A phenylalanine on a strand of the target, with acidic residues on one side and a helix on the other, marks this site on the HicB-like antitoxin domain-containing protein from Lactobacillaceae. The binder was a helical miniprotein of 90 residues. All structures and effects described here were computed, and none was confirmed by experiment.

Target sequence: MKNINLVTYPALLTPDENNTFDIEFVDVPEALSFGNSINDAVVHGQEALGLALYGRKTLPEATIIDDIQKNDNQTIVIVSVDLNIVKSQVKEVTIRKNVTVPADLAEQAQAQGINFSATLSDALREKLGV

Starting binder sequence: DEELSAEEKIELLEEFLEELVESFPDDEDKKEAGEAMKEFIKELEEEGIEDEEEIARKFFKVLKRIKGVDNDKIAFRLIMIQAIRIALEQ

Predicted starting complex, target first:
């Protein structure tokens, strides 16, 4: 049987300009997203929720729907995400980072043909224990 | 540790936004992102940083307007989440 780590949180949908809908989570404020329809916003919200919670040691307690304060133009929806699926999504992504390296190290590394990106990734994996 | 001043929060957000702009592969997208960042910084300076969640929502609205942000790409979603965390922490 596959391990499922399903988490569920309430979200607020808010109509915005250009027929878009914003989605936000009271308990996970960094999980902000939007879509071009209510359904699209929920899909993107689910992704944002999973990514925001991924790797956290403790998860916030979900606010009870009756306790959520909403404006008249907002709709409450319930969103679930399987955190086990999120790990594979994150592994497929690379992010560009600008870093500063001491000049003498950069010159020696370039002279030896050392790959800066691979070296940084290896060092980060070692520090993170992964 | 003491909370960051409004000026320090703005500097951190500027630094992060510069990294975000550099992540865009297209020069036109970089230009659009740069213009959106200037507008965001102007709003922060005019209003100050009073409510971390309000700052996060304002930043989100700016990112939503950037045409180079592909709402279907996980990489941009991770970047958006990280930027909003910076706005919320202090």
């Amino acid at each position: 049987m596959k391990n499922i780590n399903l988490v569920t949180y309430p979200a607020l949908l808010t109509p915005d300009e250009n027929n878009t809908f914003d989605i936000e989570f009271v308990d996970v404020p960094e999980a902000l997203s939007f879509g071009n329809s209510i359904n699209d916003a929920v899909v993107h919200g689910q992704e944002a929720l999973g990514l925001a919670l991924y790797g956290r040691k403790t998860l916030p307690e979900a606010t009870i729907i009756d306790d959520i304060q909403k404006n008249d133009n907002q709709t409450i929806v319930i969103v679930s995400v399987d955190l086990n699926i999120v790990k594979s999504q994150v592994k497929e992504v690379t992010i560009r980072k600008n870093v500063t390296v001491p000049a003498d190290l950069a010159e020696q590394a370039q002279a030896q043909g050392i790959n800066f990106s691979a070296t940084l990734s290896d060092a980060l994996r070692e520090k993170l224990g992964v | 540790d003491e909370e960051l001043s409004a000026e320090e929060k703005i500097e951190l957000l500027e630094e992060f936004l510069e990294e975000l702009v550099e992540s865009f592969p297209d020069d036109e997208d970089k230009k659009e992102a740069g213009e959106a960042m200037k507008e965001f910084i102007k709003e922060l300076e005019e209003e100050g940083i009073e409510d971390e969640e309000e700052i996060a929502r304002k930043f989100f609205k700016v990112l939503k307007r950037i045409k180079g942000v592909d709402n279907d790409k996980i990489a941009f979603r991770l970047i958006m989440i990280q930027a909003i965390r910076i706005a919320l922490e202090q």

That phenylalanine was the target's F34. The binder's third helix lay against it and the nearby D16, D22 and E24, while the fourth helix reached the target's helical A48, L51 and A52 and a loop carrying E30. Each variant was built on the best design so far, the incumbent, and compared with it. Mutations always refer to the binder.

The first variant, F60V/N71Q, gave a predicted loss. On the third helix, F60 had touched the target's D22, L32, S33 and F34, whereas valine reached only L32 and F34, and the neighboring binder K61 lost its salt bridges. In the following loop, Q71 kept the asparagine's hydrogen bonds to the target's H44 and F34 backbone. The contacts pointed to the smaller residue at 60, although the pair could not be separated.

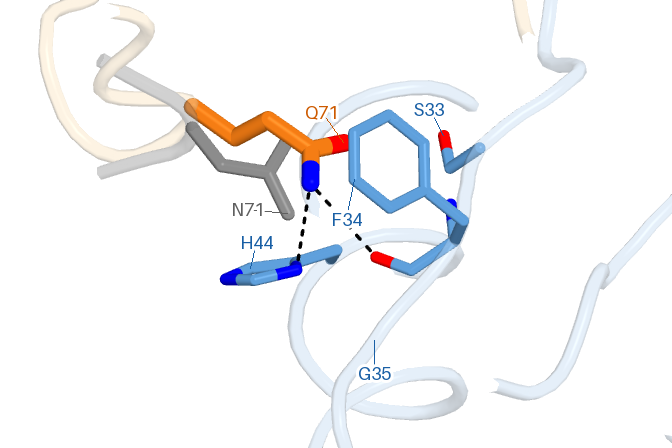
N71Q beside the target's S33, F34, G35 and H44, with the old side chain in gray, the new one in orange and target residues in blue. The close-ups each come from a single predicted structure, whose polar contacts are dashed; the text counts only contacts that most of the models share.

With K61F/R85Q, computed binding went down sharply, and the binder could not be placed reliably. K61 had formed salt bridges with the target's D16 and D22. R85, on the fourth helix, had paired with the target's E30 and hydrogen-bonded to the A52 backbone. Both replacements removed a positive charge facing an acid, so either could have been responsible.

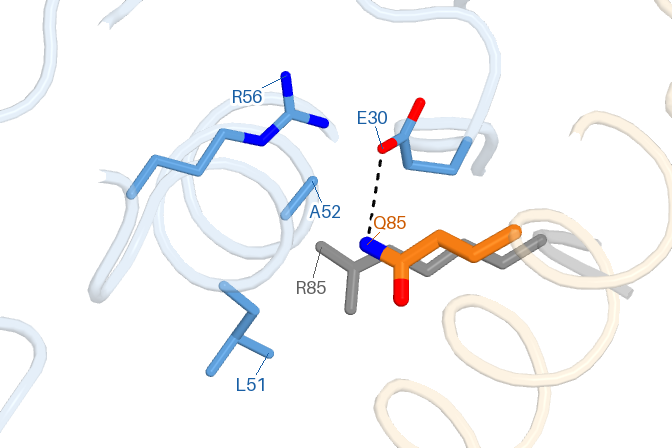
R85Q with the target's E30, L51, A52 and R56.

F60I alone was predicted to diminish binding. Like valine, isoleucine met the target's L32 and F34 but missed D22 and S33. The binder shifted, and its K61 parted from the target's D22. A branched aliphatic side chain apparently could not cover the strand surface as a flat ring did.

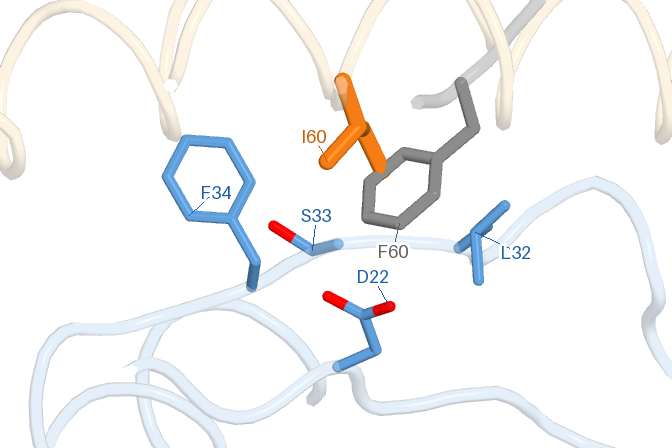
F60I with the target's D22, L32, S33 and F34.

I84K brought a large predicted loss. I84, on the fourth helix, had rested against the target's E30 and L32. Lysine might seem a natural partner for that glutamate, but no dependable binding arrangement emerged. The position may need nonpolar contact more than an opposite charge.

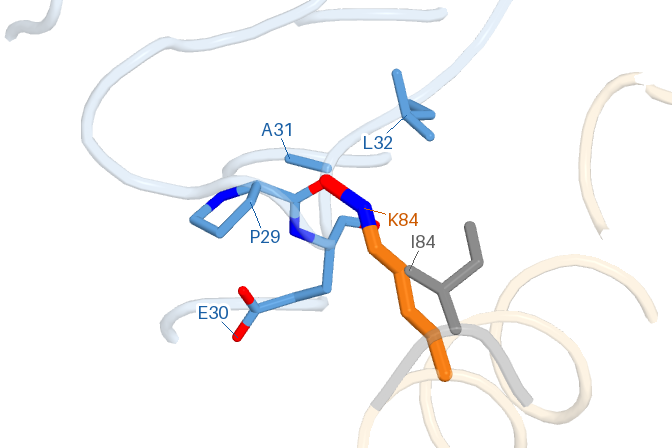
I84K with the target's P29, E30, A31 and L32.

Computed binding also fell with K64Y/A75V. K64, on the third helix, had made salt bridges to the target's D16 and D22, hydrogen-bonded to T20 and lain along F34. Tyrosine kept only the F34 contact. On the fourth helix, V75 met the target's V93 and I95, where alanine had just grazed V93. The binder moved, and the added nonpolar contact evidently did not make up for what was lost.

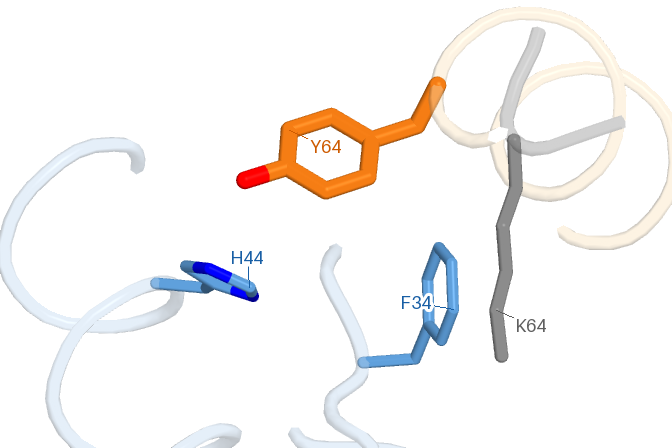
K64Y with the target's F34 and H44, the old binder laid onto the new pose.

I84P was predicted to diminish binding, though less severely than lysine had. Proline held no lasting contact with the target's E30 or L32, and the binder's K61 lost its salt bridges. Proline also lacks the backbone hydrogen that a helix needs, so distortion may have compounded the loss of the isoleucine's nonpolar surface.

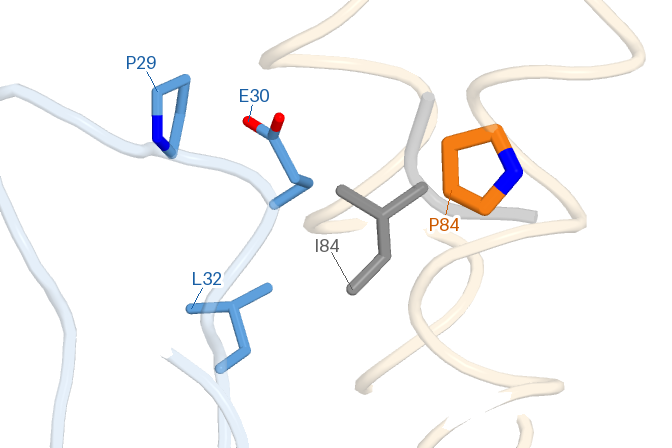
I84P with the target's P29, E30 and L32.

The conservative mutation K61R produced a predicted loss. Lysine had bridged to the target's D16 and D22, but arginine formed no persistent contact despite carrying the same charge. This suggested that the reach and shape of the charged group mattered too.

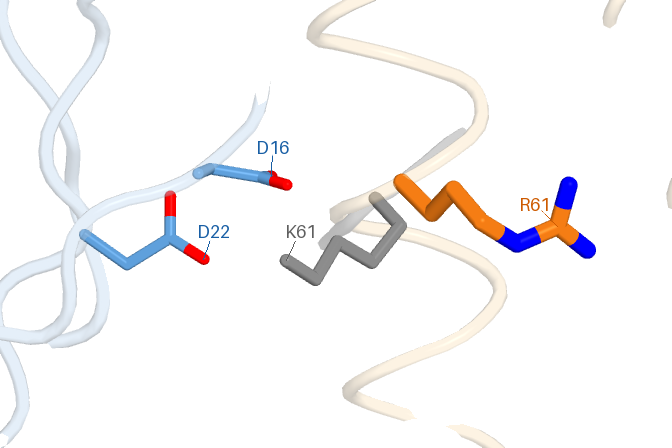
K61R with the target's D16 and D22.

I81V gave a predicted gain and became the incumbent. I81, in the middle of the fourth helix, had touched the target's E30, A48, L51 and A52. Valine, one carbon smaller, gave up E30 and kept the nonpolar partners, while the backbone of binder N71 gained a hydrogen bond to the target's H44. The smaller side chain may have let the two helices settle together more comfortably.

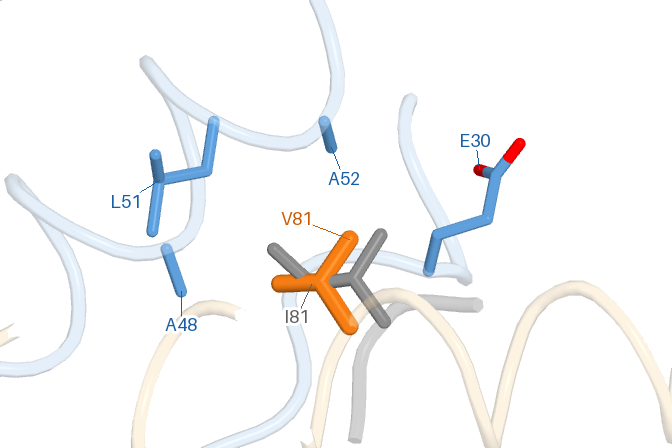
I81V with the target's E30, A48, L51 and A52.

When F60I was tried on this new incumbent, computed binding went down again. Isoleucine once more lost the ring's contacts with the target's D22 and S33, and binder K61 let go of both D16 and D22. The preference for phenylalanine thus held with either residue at 81.

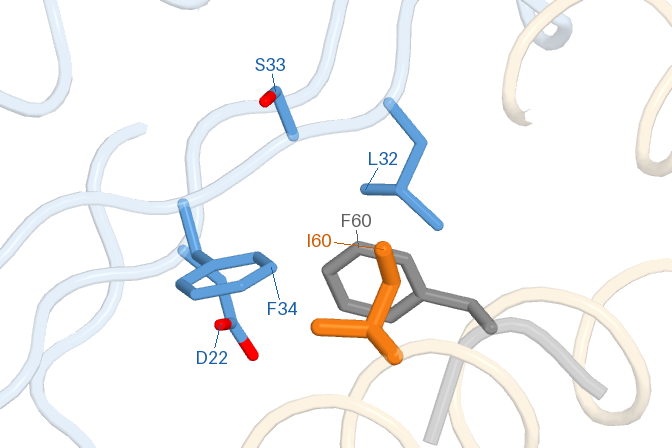
F60I in the I81V background, with the target's D22, L32, S33 and F34.

F60L/R85W was predicted to diminish binding greatly. Leucine kept all of the phenylalanine's target partners, although binder K61 lost its salt bridge to D22. Tryptophan still lay against the target's E30 but lacked the arginine's salt bridge to it and the hydrogen bond to the A52 backbone. Removing the arginine's charge from beside the target's R56 was no evident compensation. Position 85 looked the likelier cause, but neither mutation was tested alone.

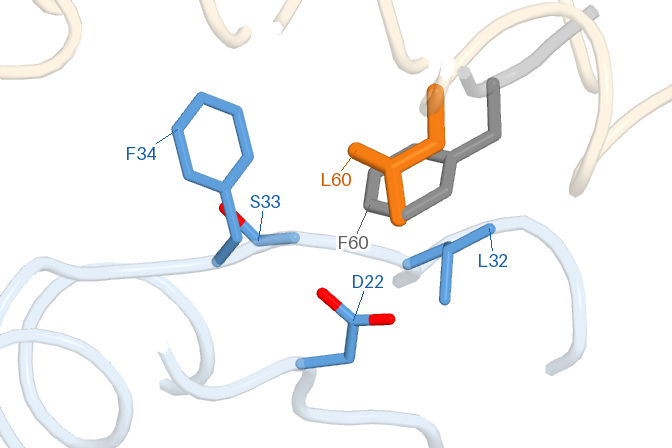
F60L with the target's D22, L32, S33 and F34.

L63V/R77Q was predicted to boost binding, and both mutations joined I81V in the incumbent. Position 63, on the third helix, had no regular target contact before or after. R77, on the fourth, had hydrogen-bonded to the target's S33 and H44, formed a salt bridge with E47 and touched A48 and L51. Glutamine kept only the S33 hydrogen bond and a neutral contact with E47. These thinner contacts did not explain the gain, and neither mutation could be credited alone.

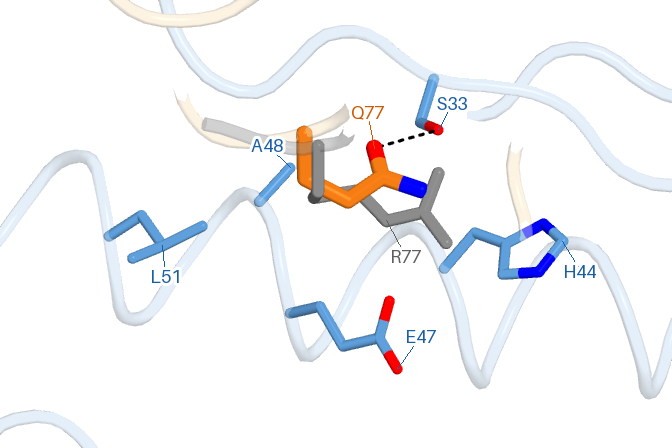
R77Q with the target's S33, H44, E47, A48 and L51.

E89N left computed binding essentially unchanged and was not kept. Near the binder's C-terminus, neither the glutamate nor the asparagine engaged the target consistently, so the lost charge probably had little to act on.

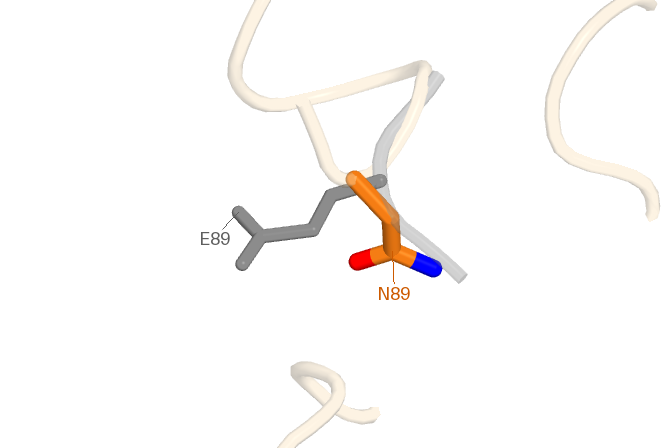
E89N, with no target residue close enough to be drawn.

A large predicted loss followed F60Q/K61R. Glutamine stayed near the target's L32, S33 and F34 and added a hydrogen bond to the S33 backbone, but it lost D22 and put a polar group on a largely nonpolar patch. R61 again failed to reproduce the lysine's salt bridges to the target's D16 and D22. K61R alone had cost less on an earlier incumbent, which hinted that both mutations contributed.

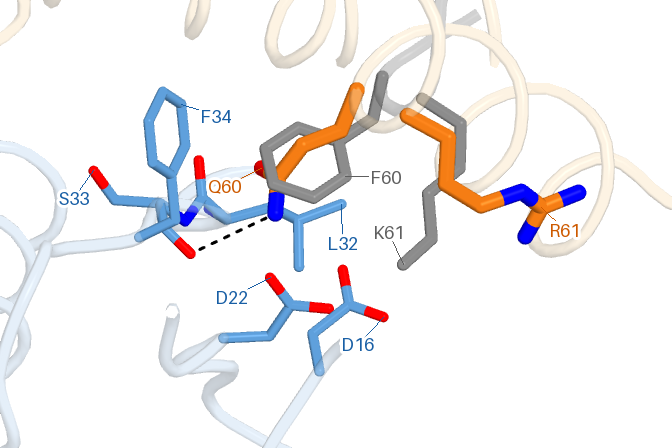
F60Q/K61R with the target's D16, D22, L32, S33 and F34.

K64L sent computed binding down steeply and left the binder's placement uncertain. Leucine could in principle cover the target's F34, but it had no charged tip for D16 and D22 and no hydrogen bond to offer T20. Together with the earlier tyrosine variant, this suggested that the lysine's amino group was needed as well as its hydrocarbon stem.

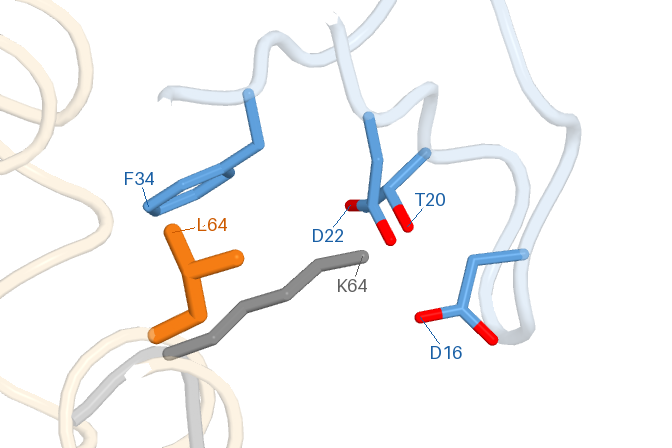
K64L with the target's D16, T20, D22 and F34, the variant laid onto the earlier design's pose.

For F60I/V62A, the predicted loss was large. Isoleucine again left the target's D22 and S33, and binder K61 again lost its salt bridges. Position 62, also on the third helix, stayed clear of the target as either residue. The drop exceeded those seen with F60I alone, perhaps because alanine supported the binder's fold less well, but the incumbent had also changed in between.

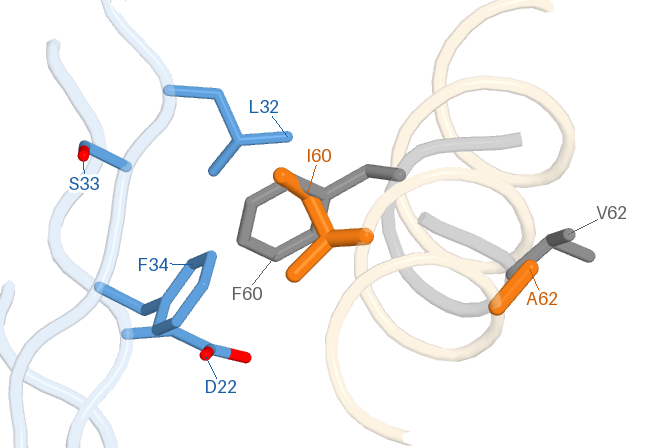
F60I/V62A with the target's D22, L32, S33 and F34.

E19R/K61W was predicted to diminish binding. On the first helix, E19 had leaned on the target's I95, which arginine only brushed. Tryptophan at 61 replaced the salt bridges to the target's D16 and D22 with no stable contact, and binder K64 lost its hold on T20. A new salt bridge between binder R65 and the target's E17 appeared insufficient to offset these changes.

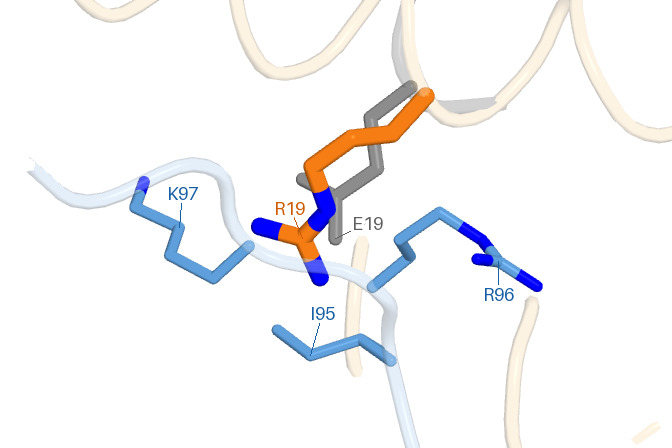
E19R with the target's I95, R96 and K97.

The best design overall carried L63V/R77Q/I81V. Its predicted binding was far better than that of the starting design, and its interface was modelled with confidence.

Final binder sequence: DEELSAEEKIELLEEFLEELVESFPDDEDKKEAGEAMKEFIKELEEEGIEDEEEIARKFFKVVKRIKGVDNDKIAFQLIMVQAIRIALEQ

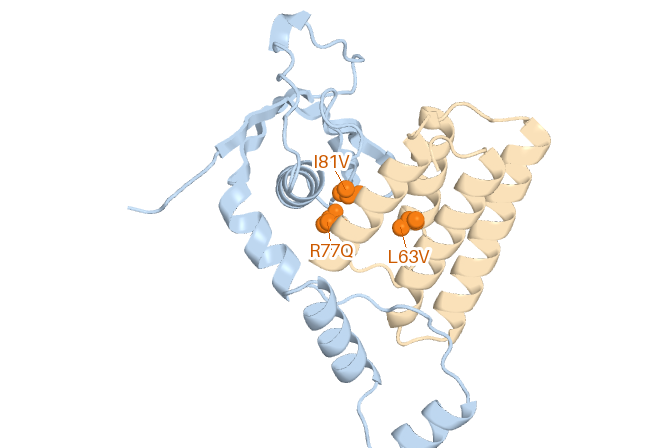
The whole final complex, with the target in pale blue, the binder in pale orange and the side chains that differ from the start as orange spheres.

On the target's strands, the predictions favored a phenylalanine at binder position 60, spread over D22, L32, S33 and F34, and lysines at 61 and 64 facing D16 and D22. Every variant that altered one of these positions lost computed binding. Branched side chains at 60, arginine or aromatic rings at 61, and uncharged residues at 64 were best avoided. Binder R57, paired with the target's E24, and N71, hydrogen-bonded to the target's H44 and F34 backbone, also remained in the final interface.

Along the binder's fourth helix, the predictions favored a compact valine at 81 against the target's A48, L51 and A52, and isoleucine rather than lysine or proline at 84. Binder I74 and L78, never varied, covered the target's L51 and V93. Arginine at 85, paired with the target's E30, appeared worth keeping, although it was only replaced alongside other mutations. Glutamine at 77, hydrogen-bonded to the target's S33, was favored in combination with valine at 63, so the salt bridge from 77 to the target's E47 seemed dispensable, while the lysine pairings with D16 and D22 seemed the ones to protect.